# Shaping a nanobody against a thioesterase domain-containing protein

The target is a thioesterase domain-containing protein from Pseudonocardiaceae, possibly just one domain of it.

Target sequence: MTVARYFDEVVDQLTLAGIDVTTMDIDISFAQPMRGQLLTDPGTVLRWREDLGWSTGRRSTGPSAHPTQVAGLLASG

Starting nanobody: DVQLQESGGGLVQAGGSLRLSCAASGSIDDFIFIGWWRQAPGKEREFVARIIDGRIRDLADSVKGRFTISIDSAENTLALQMNRLKPEDTAVYYCFALYYGGYWGQGTQVTVSS

Predicted starting complex, target first:
């Protein structure tokens, strides 16, 4: 399985939760942690770092972020 | 759910060598990547090395030429060979794998004395 495949699974779960993803950016820079982000409609940014998991800045999943858990970061509250 | 268990840490003199191992509960061949991070006292964890898709070896600049990372598929283990160790390599070393999310081991202490 690849990092791109992992991101695809996250996007699939966001779509099932009614969240549209407009942009996917995966930064594979060697010798340092991998990073990425998803831009959603209406504009929330989900940031990923391989060691930290997914974050919106205020909320995070932690590193054990199964794709099914990411939509919860965007829940109202 | 992936479980990772490190072994092989210890005390070694500067210039010496150690070999760390990480046993995984799931097949390492299925992971997006598996590797090593370390954390020295009072510092943030830092990336050390990883193997991507079972074949691409990627090492931090501070350890290139001194550390070698490998997978033993038959034993389902990840290894880190650490040569020409320096006191600044002293840290807890963690095995880390990305699969459906990230998974950490418990860590193994490496202490390099001058």
């Amino acid at each position: 399985m690849t990092v791109a495949r992992y991101f695809d699974e996250v996007v699939d779960q966001l779509t099932l939760a009614g969240i549209d993803v407009t942009t996917m950016d995966i930064d594979i820079s060697f010798a340092q942690p991998m990073r990425g982000q998803l831009l959603t409609d209406p504009g929330t940014v989900l940031r990923w770092r391989e060691d930290l998991g997914w974050s919106t800045g205020r909320r995070s999943t932690g590193p054990s972020a199964h794709p099914t858990q990411v939509a919860g970061l965007l829940a109202s509250g | 759910d992936v479980q990772l268990q490190e072994s092989g840490g210890g005390l070694v003199q500067a210039g010496g060598s150690l070999r760390l191992s990480c046993a995984a509960s799931g097949s390492i061949d299925d992971f997006i990547f598996i590797g090593w991070w370390r954390q020295a006292p009072g510092k943030e964890r830092e990336f050390v090395a990883r193997i991507i898709d079972g074949r691409i070896r990627d090492l931090a600049d501070s350890v290139k030429g001194r550390f070698t990372i490998s997978i033993d598929s038959a034993e389902n283990t990840l290894a880190l060979q650490m040569n020409r160790l320096k006191p600044e390599d002293t840290a807890v070393y963690y095995c880390f794998a990305l699969y459906y999310g990230g998974y950490w081991g418990q860590g193994t202490q490496v202490t390099v004395s001058s």

The site includes the target's N-terminus and adjoining helix, its loop from Ser29 to Met34, the stretch from Trp48 to Asp51, and Pro63 to Thr68. Numbering is sequential along each chain, with no antibody scheme.

Every structure, gain, loss and tie below is a computational estimate, not a measurement. All mutations are in the binder, and each mutant is compared with the parent, the best design so far.

## 1. D30N, I32L and D58R

In CDR1, Asp30 grazes the target's Met1, and Ile32 packs against Met1, Thr2, Val3 and Tyr6. Asp58 in CDR2 contacts the target's Phe30 and hydrogen-bonds to its Ala31 backbone. The predicted outcome of changing all three is a large decline in binding. No reliable pose emerges, and blame cannot be divided.

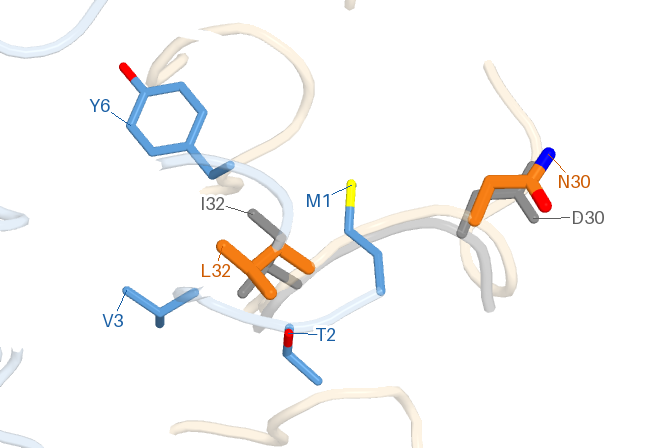
I32L and D30N near the target's Met1, Thr2, Val3 and Tyr6, with old side chains gray, new ones orange and target residues blue. Each close-up shows one of several predicted models, with close polar atoms joined by dashes; the description keeps to bonds found in a majority of the models.

## 2. G101N

Gly101 in CDR3 lightly touches the target's Tyr6 and Pro63 to Ala65. Consider G101N, which is predicted to worsen binding. The model finds no dependable placement, leaving the cause unclear.

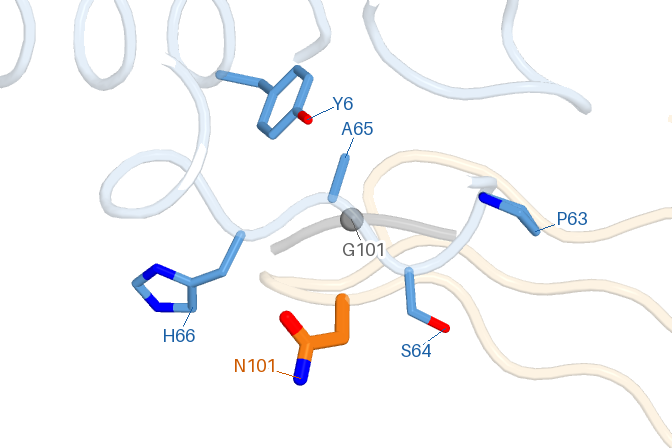
G101N beside the target's Tyr6 and Pro63 to His66.

## 3. G102I

Gly102 in CDR3 hydrogen-bonds through its backbone to the target's Pro63 and Ser64. Carrying G102I, the binder is expected to bind about like the parent. Isoleucine keeps the Pro63 bond and packs against the target's Asp51, Leu52 and Pro63, perhaps offsetting the lost bonds to Ser64. The parent stays.

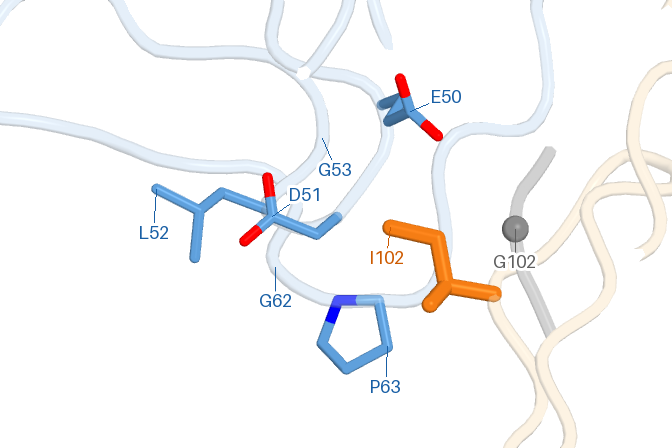
G102I with the target's Asp51, Leu52 and Pro63.

## 4. F31L, Y99G, G101H and G102E

Phe31 in CDR1 brushes the target's Met1, and Tyr99 in CDR3 packs against it. Both glycines lie along the target's Pro63 loop. Modelled binding after these mutations is far worse than the parent's. With no credible pose, we cannot single out a cause.

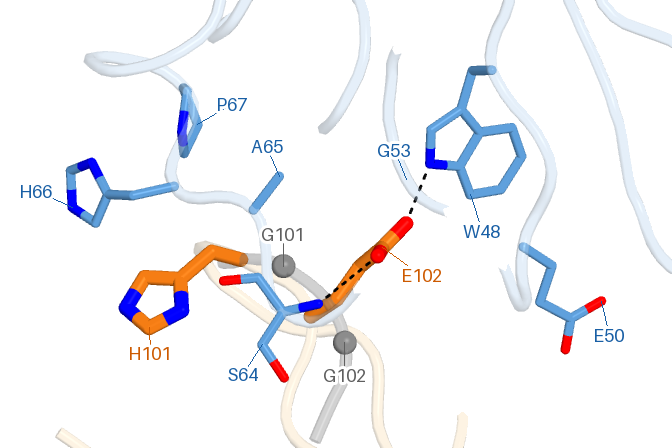
G102E and G101H near the target's Trp48, Glu50 and Ser64 to Pro67.

## 5. R55I

Arg55 in CDR2 has no lasting contact with the target. Here's the takeaway for R55I: predicted binding holds roughly steady. Isoleucine makes no stable contact either, which probably explains the indifference. The parent is kept.

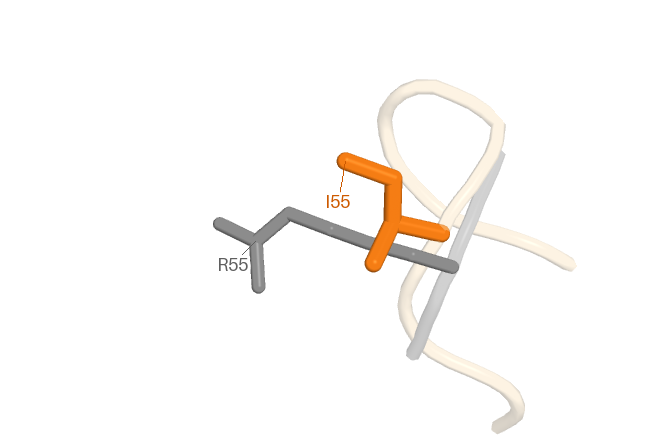
R55I, with no target residue close enough to draw.

## 6. I32V

Ile32 rests against the target's first three residues and Tyr6. When introduced into this binder, I32V improves predicted binding. Valine, one carbon smaller, gives up only Thr2, while the binder's Phe33 gains the target's Trp48 and its Leu98 shifts from Trp48 to Tyr6. The trimmed side chain may let its neighbours settle better. This mutant becomes the parent.

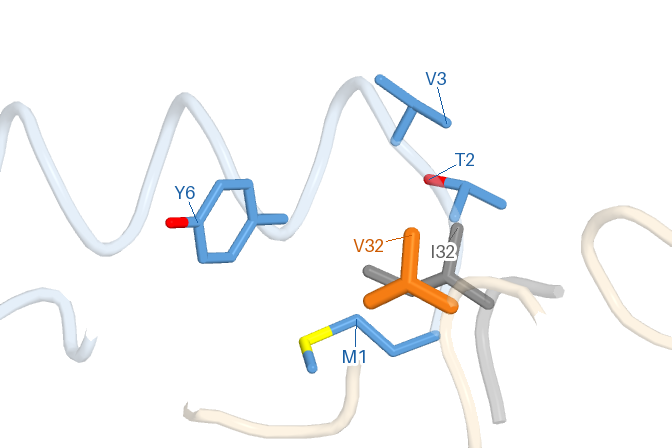
I32V against the target's Met1, Thr2, Val3 and Tyr6.

## 7. F31L, F33W and Y99H

Phe33 in CDR1 packs against the target's Met34, Trp48 and Glu50, while Phe31 and Tyr99 skim its N-terminal region. The computed outcome for binding is a steep decline. No trustworthy pose results. Tryptophan may be too bulky, but it is not tested alone.

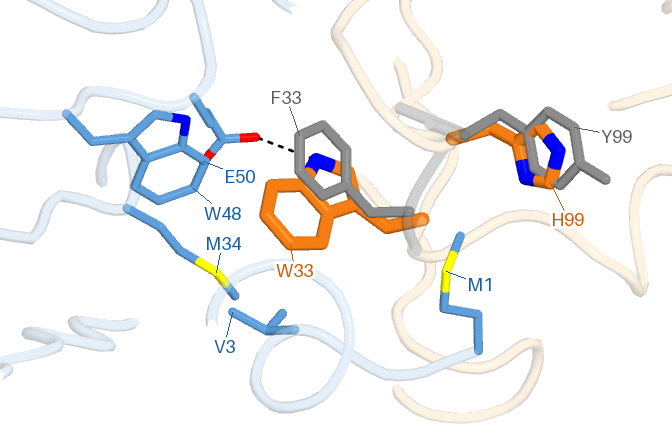
F33W and Y99H near the target's Met1, Met34, Trp48 and Glu50.

## 8. D29S, L59E, F96H and G101N

Asp29 in CDR1 has no stable contact, and Leu59 in CDR2 grazes the target's Ala31. In CDR3, Phe96 lies against the target's Glu50 and Asp51, and Gly101 brushes Ser64 to His66. Consider this combination, which is predicted to improve binding.

His96 hydrogen-bonds to the target's Glu50 backbone. Asn101 contacts the target's Ser64 and His66 and bonds to the His66 backbone. Positions 29 and 59 gain nothing. The new polar contacts may help, though G101N alone fared worse earlier, so context seems to matter. All four mutations carry forward.

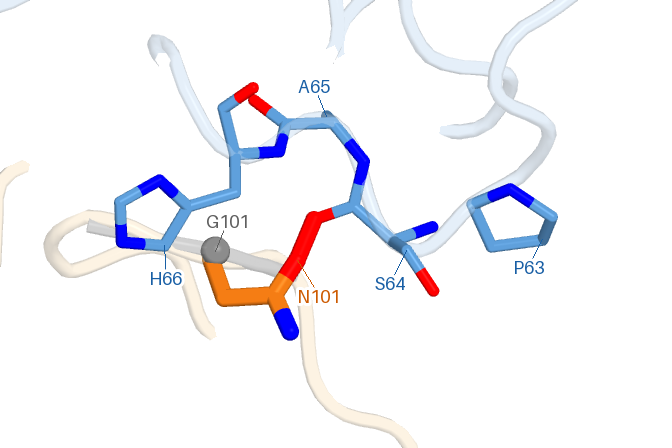
G101N beside the target's Pro63 to His66.

## 9. F31L, F33L and Y99G

Phe31 grazes the target's Met1, Tyr99 packs against it, and Phe33 contacts Met34, Trp48 and Glu50. Carrying these mutations, the binder is predicted to bind better than the parent.

Leu33 trades the target's Met34 for Val3, while Leu31 and Gly99 make only glancing contact. The binder's Tyr100 leaves Met1 and hydrogen-bonds to the target's Glu9, although Asn101 loses its backbone bond. Shedding three aromatic rings may let the loops reseat, but no single mutation can claim the credit. This is the new parent.

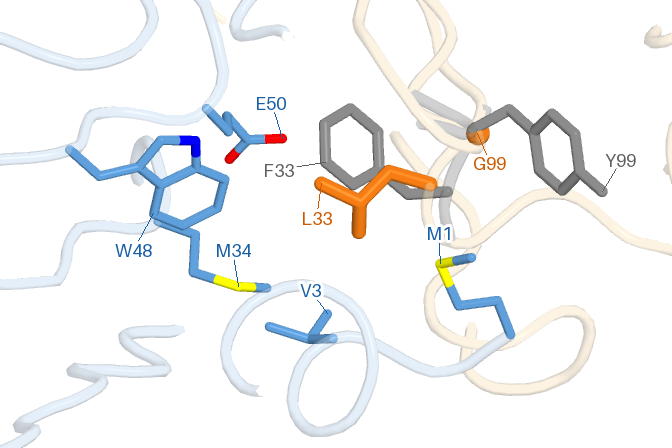
F33L and Y99G with the target's Met1, Val3, Trp48 and Glu50.

## 10. D53Y

Asp53 in CDR2 contacts the target's Thr2 and hydrogen-bonds to its Val3 backbone. Predicted binding after D53Y is much worse than the parent's. The pose is no longer reliable. Aspartate suits the exposed backbone NH groups at the start of a helix, a role tyrosine probably cannot fill.

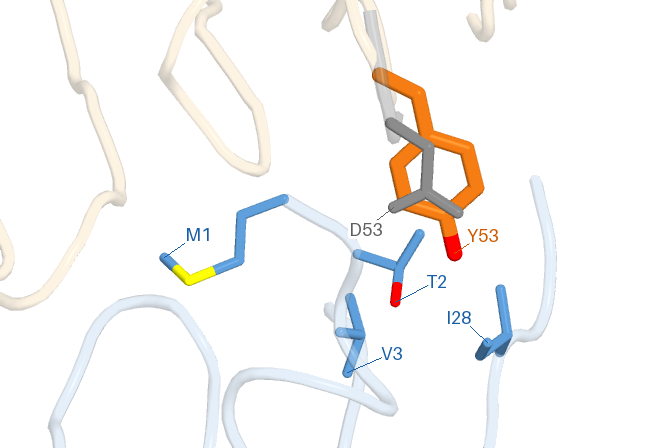
D53Y near the target's Met1, Thr2, Val3 and Ile28.

## 11. L31F, D53G, G99R and Y100N

Leu31 and Gly99 skim the target's Met1, and Asp53 holds its Val3 backbone. Tyr100 bonds to the target's Glu9 and packs against His66 and Pro67. Here's the takeaway: computed binding deteriorates sharply. Gly53 has no steady contact, Asn100 keeps only His66, and Phe31 and Arg99 remain peripheral. Losing two polar anchors is a plausible cause.

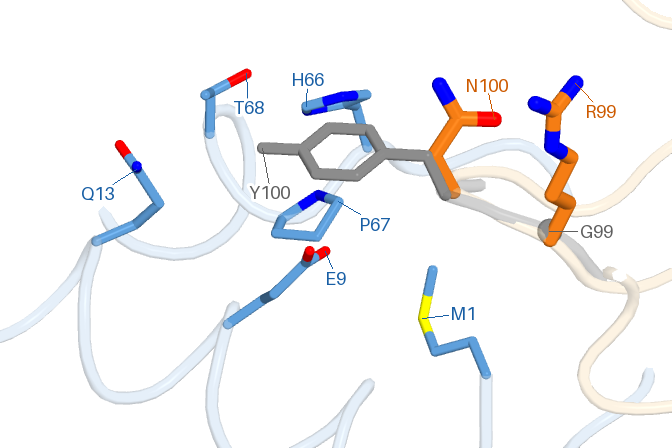
Y100N and G99R near the target's Met1, Glu9, His66 and Pro67.

## 12. L98Y

Leu98 in CDR3 packs against the target's Tyr6. Introduced into this parent, L98Y severely impairs predicted binding. Tyrosine packs against and hydrogen-bonds to the target's Tyr6 and Trp48, yet the binder's Tyr100 loses Glu9 and its Leu33 loses Val3. The larger ring seems to gain its contacts at its neighbours' expense.

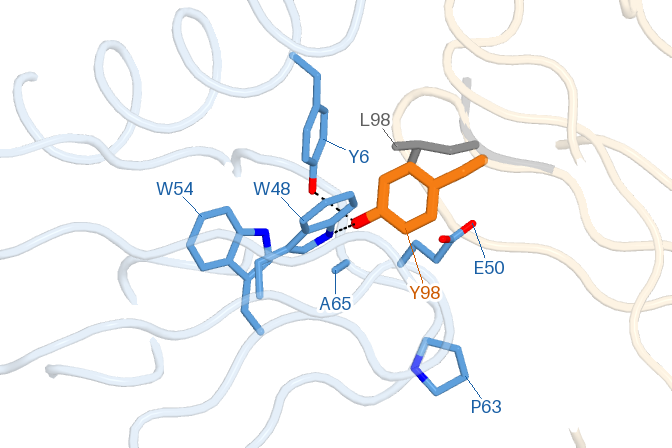
L98Y with the target's Tyr6 and Trp48.

## 13. I52L

Ile52 in CDR2 lies against the target's Phe30 and Met34. The predicted outcome of I52L is a decline in binding. Leucine swaps Phe30 for Val3, and the binder's Leu33 and Leu98 lose hydrophobic contacts. Since the two side chains are isomers, branching shape is the likely issue.

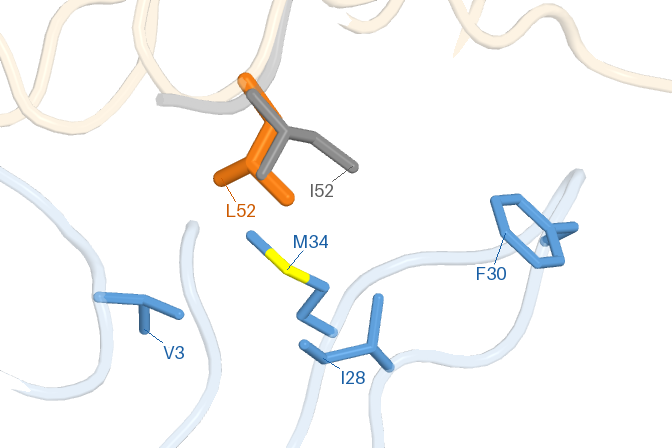
I52L among the target's Val3, Phe30 and Met34.

## 14. D58I

Asp58 touches the target's Phe30 and bonds to its Ala31 backbone. Consider D58I, which is expected to worsen binding greatly. No convincing pose remains. Isoleucine's side chain cannot accept that hydrogen bond, and neither could arginine's in mutant 1, suggesting that an acceptor matters here.

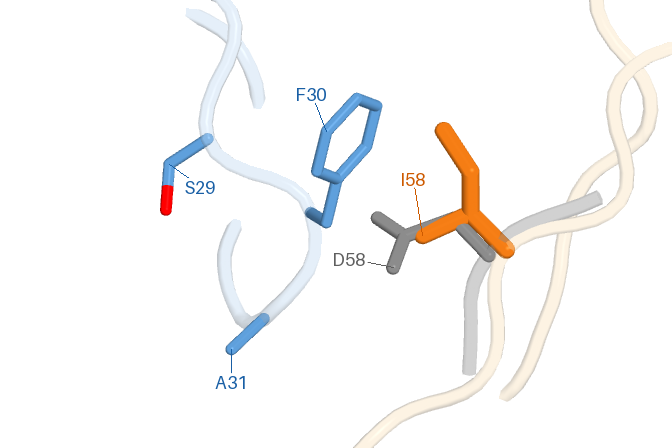
D58I beside the target's Ser29, Phe30 and Ala31.

## 15. E59G, Y100R and G102Q

Glu59 grazes the target's Ala31, Tyr100 engages its Glu9, His66 and Pro67, and Gly102 bonds to its Ser64 backbone. Carrying these mutations, the binder is modelled to bind far worse than the parent.

Gly59 stays marginal, Arg100 forms a salt bridge with the target's Glu9, and Gln102 bonds to its Glu50 and Pro63 backbones. However, the binder's Leu33 and Leu98 lose the target's Val3, Trp48 and Tyr6. The polar gains apparently cannot repay that packing.

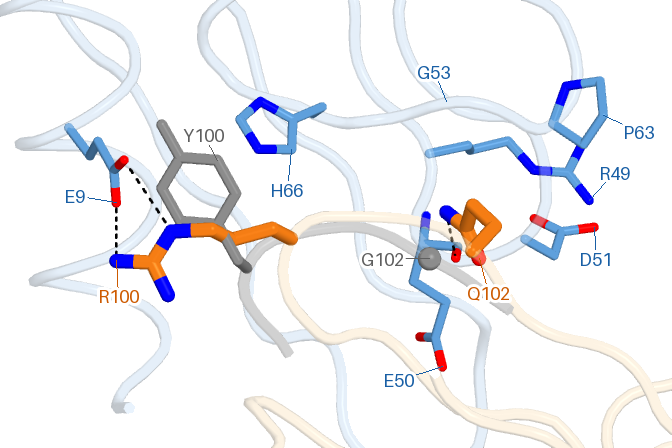
Y100R and G102Q with the target's Glu9, Glu50, Pro63 and His66.

## 16. H96F

His96 hydrogen-bonds to the target's Glu50 backbone. Computed binding after the reversion H96F is far worse than the parent's. Phenylalanine packs against the target's Glu50 and Asp51 without that bond, and the binder's Leu33 and Leu98 change partners. This isolates histidine's value in the current parent, probably as a polar partner for an acidic patch.

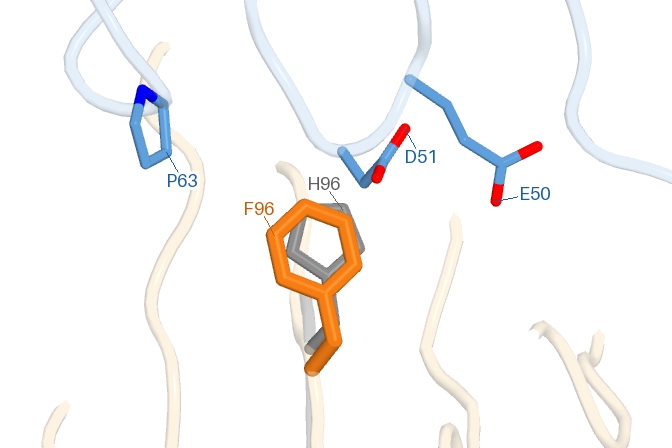
H96F near the target's Glu50, Asp51 and Pro63.

## 17. L31V

Leu31 only brushes the target's Met1. Here's the takeaway for L31V: predicted binding deteriorates substantially. Valine brushes Met1 too, so direct contacts do not explain the drop. The binder's His96 loses its hydrogen bond, and Leu33 and Leu98 lose packing, hinting at an indirect effect through loop shape.

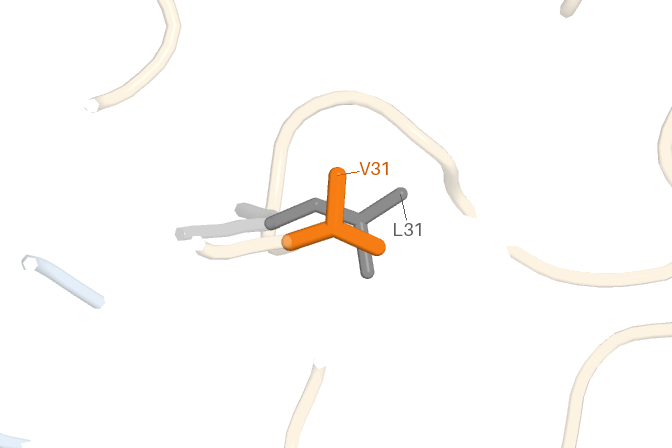
L31V, with no target residue near enough to draw.

## What the predictions favor

The best design is mutant 9, carrying D29S, F31L, I32V, F33L, L59E, F96H, Y99G and G101N. Its predicted binding is far better than the starting nanobody's, with moderate confidence in the modelled interface.

Final sequence: DVQLQESGGGLVQAGGSLRLSCAASGSISDLVLIGWWRQAPGKEREFVARIIDGRIRDEADSVKGRFTISIDSAENTLALQMNRLKPEDTAVYYCHALGYNGYWGQGTQVTVSS

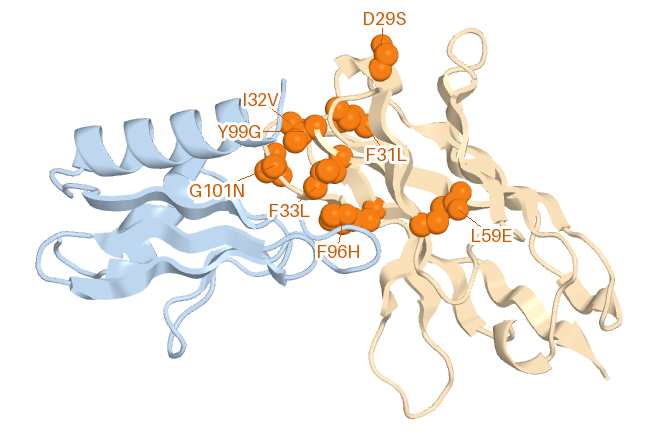
The final complex, with the target pale blue, the binder pale orange and side chains that differ from the start as orange spheres.

The predictions favor compact hydrophobic side chains at binder positions 32, 33 and 98, facing the target's Val3, Tyr6 and Trp48, and isoleucine at 52 against its Phe30 and Met34. They also favor polar groups that meet the target's backbone: Asp53 at Val3, Asp58 at Ala31 and His96 at Glu50. The binder's Tyr100 supplies both packing and a hydrogen bond to the target's Glu9.

The binder's Trp37, Phe47 and Trp104 provide framework packing, and its Arg50 forms a salt bridge with the target's Glu50, though none of these is tested by mutation.

The models argue against hydrophobic replacements for the polar anchors, a bulky ring at 98, valine at 31, and new polar contacts that come at the cost of existing hydrophobic packing.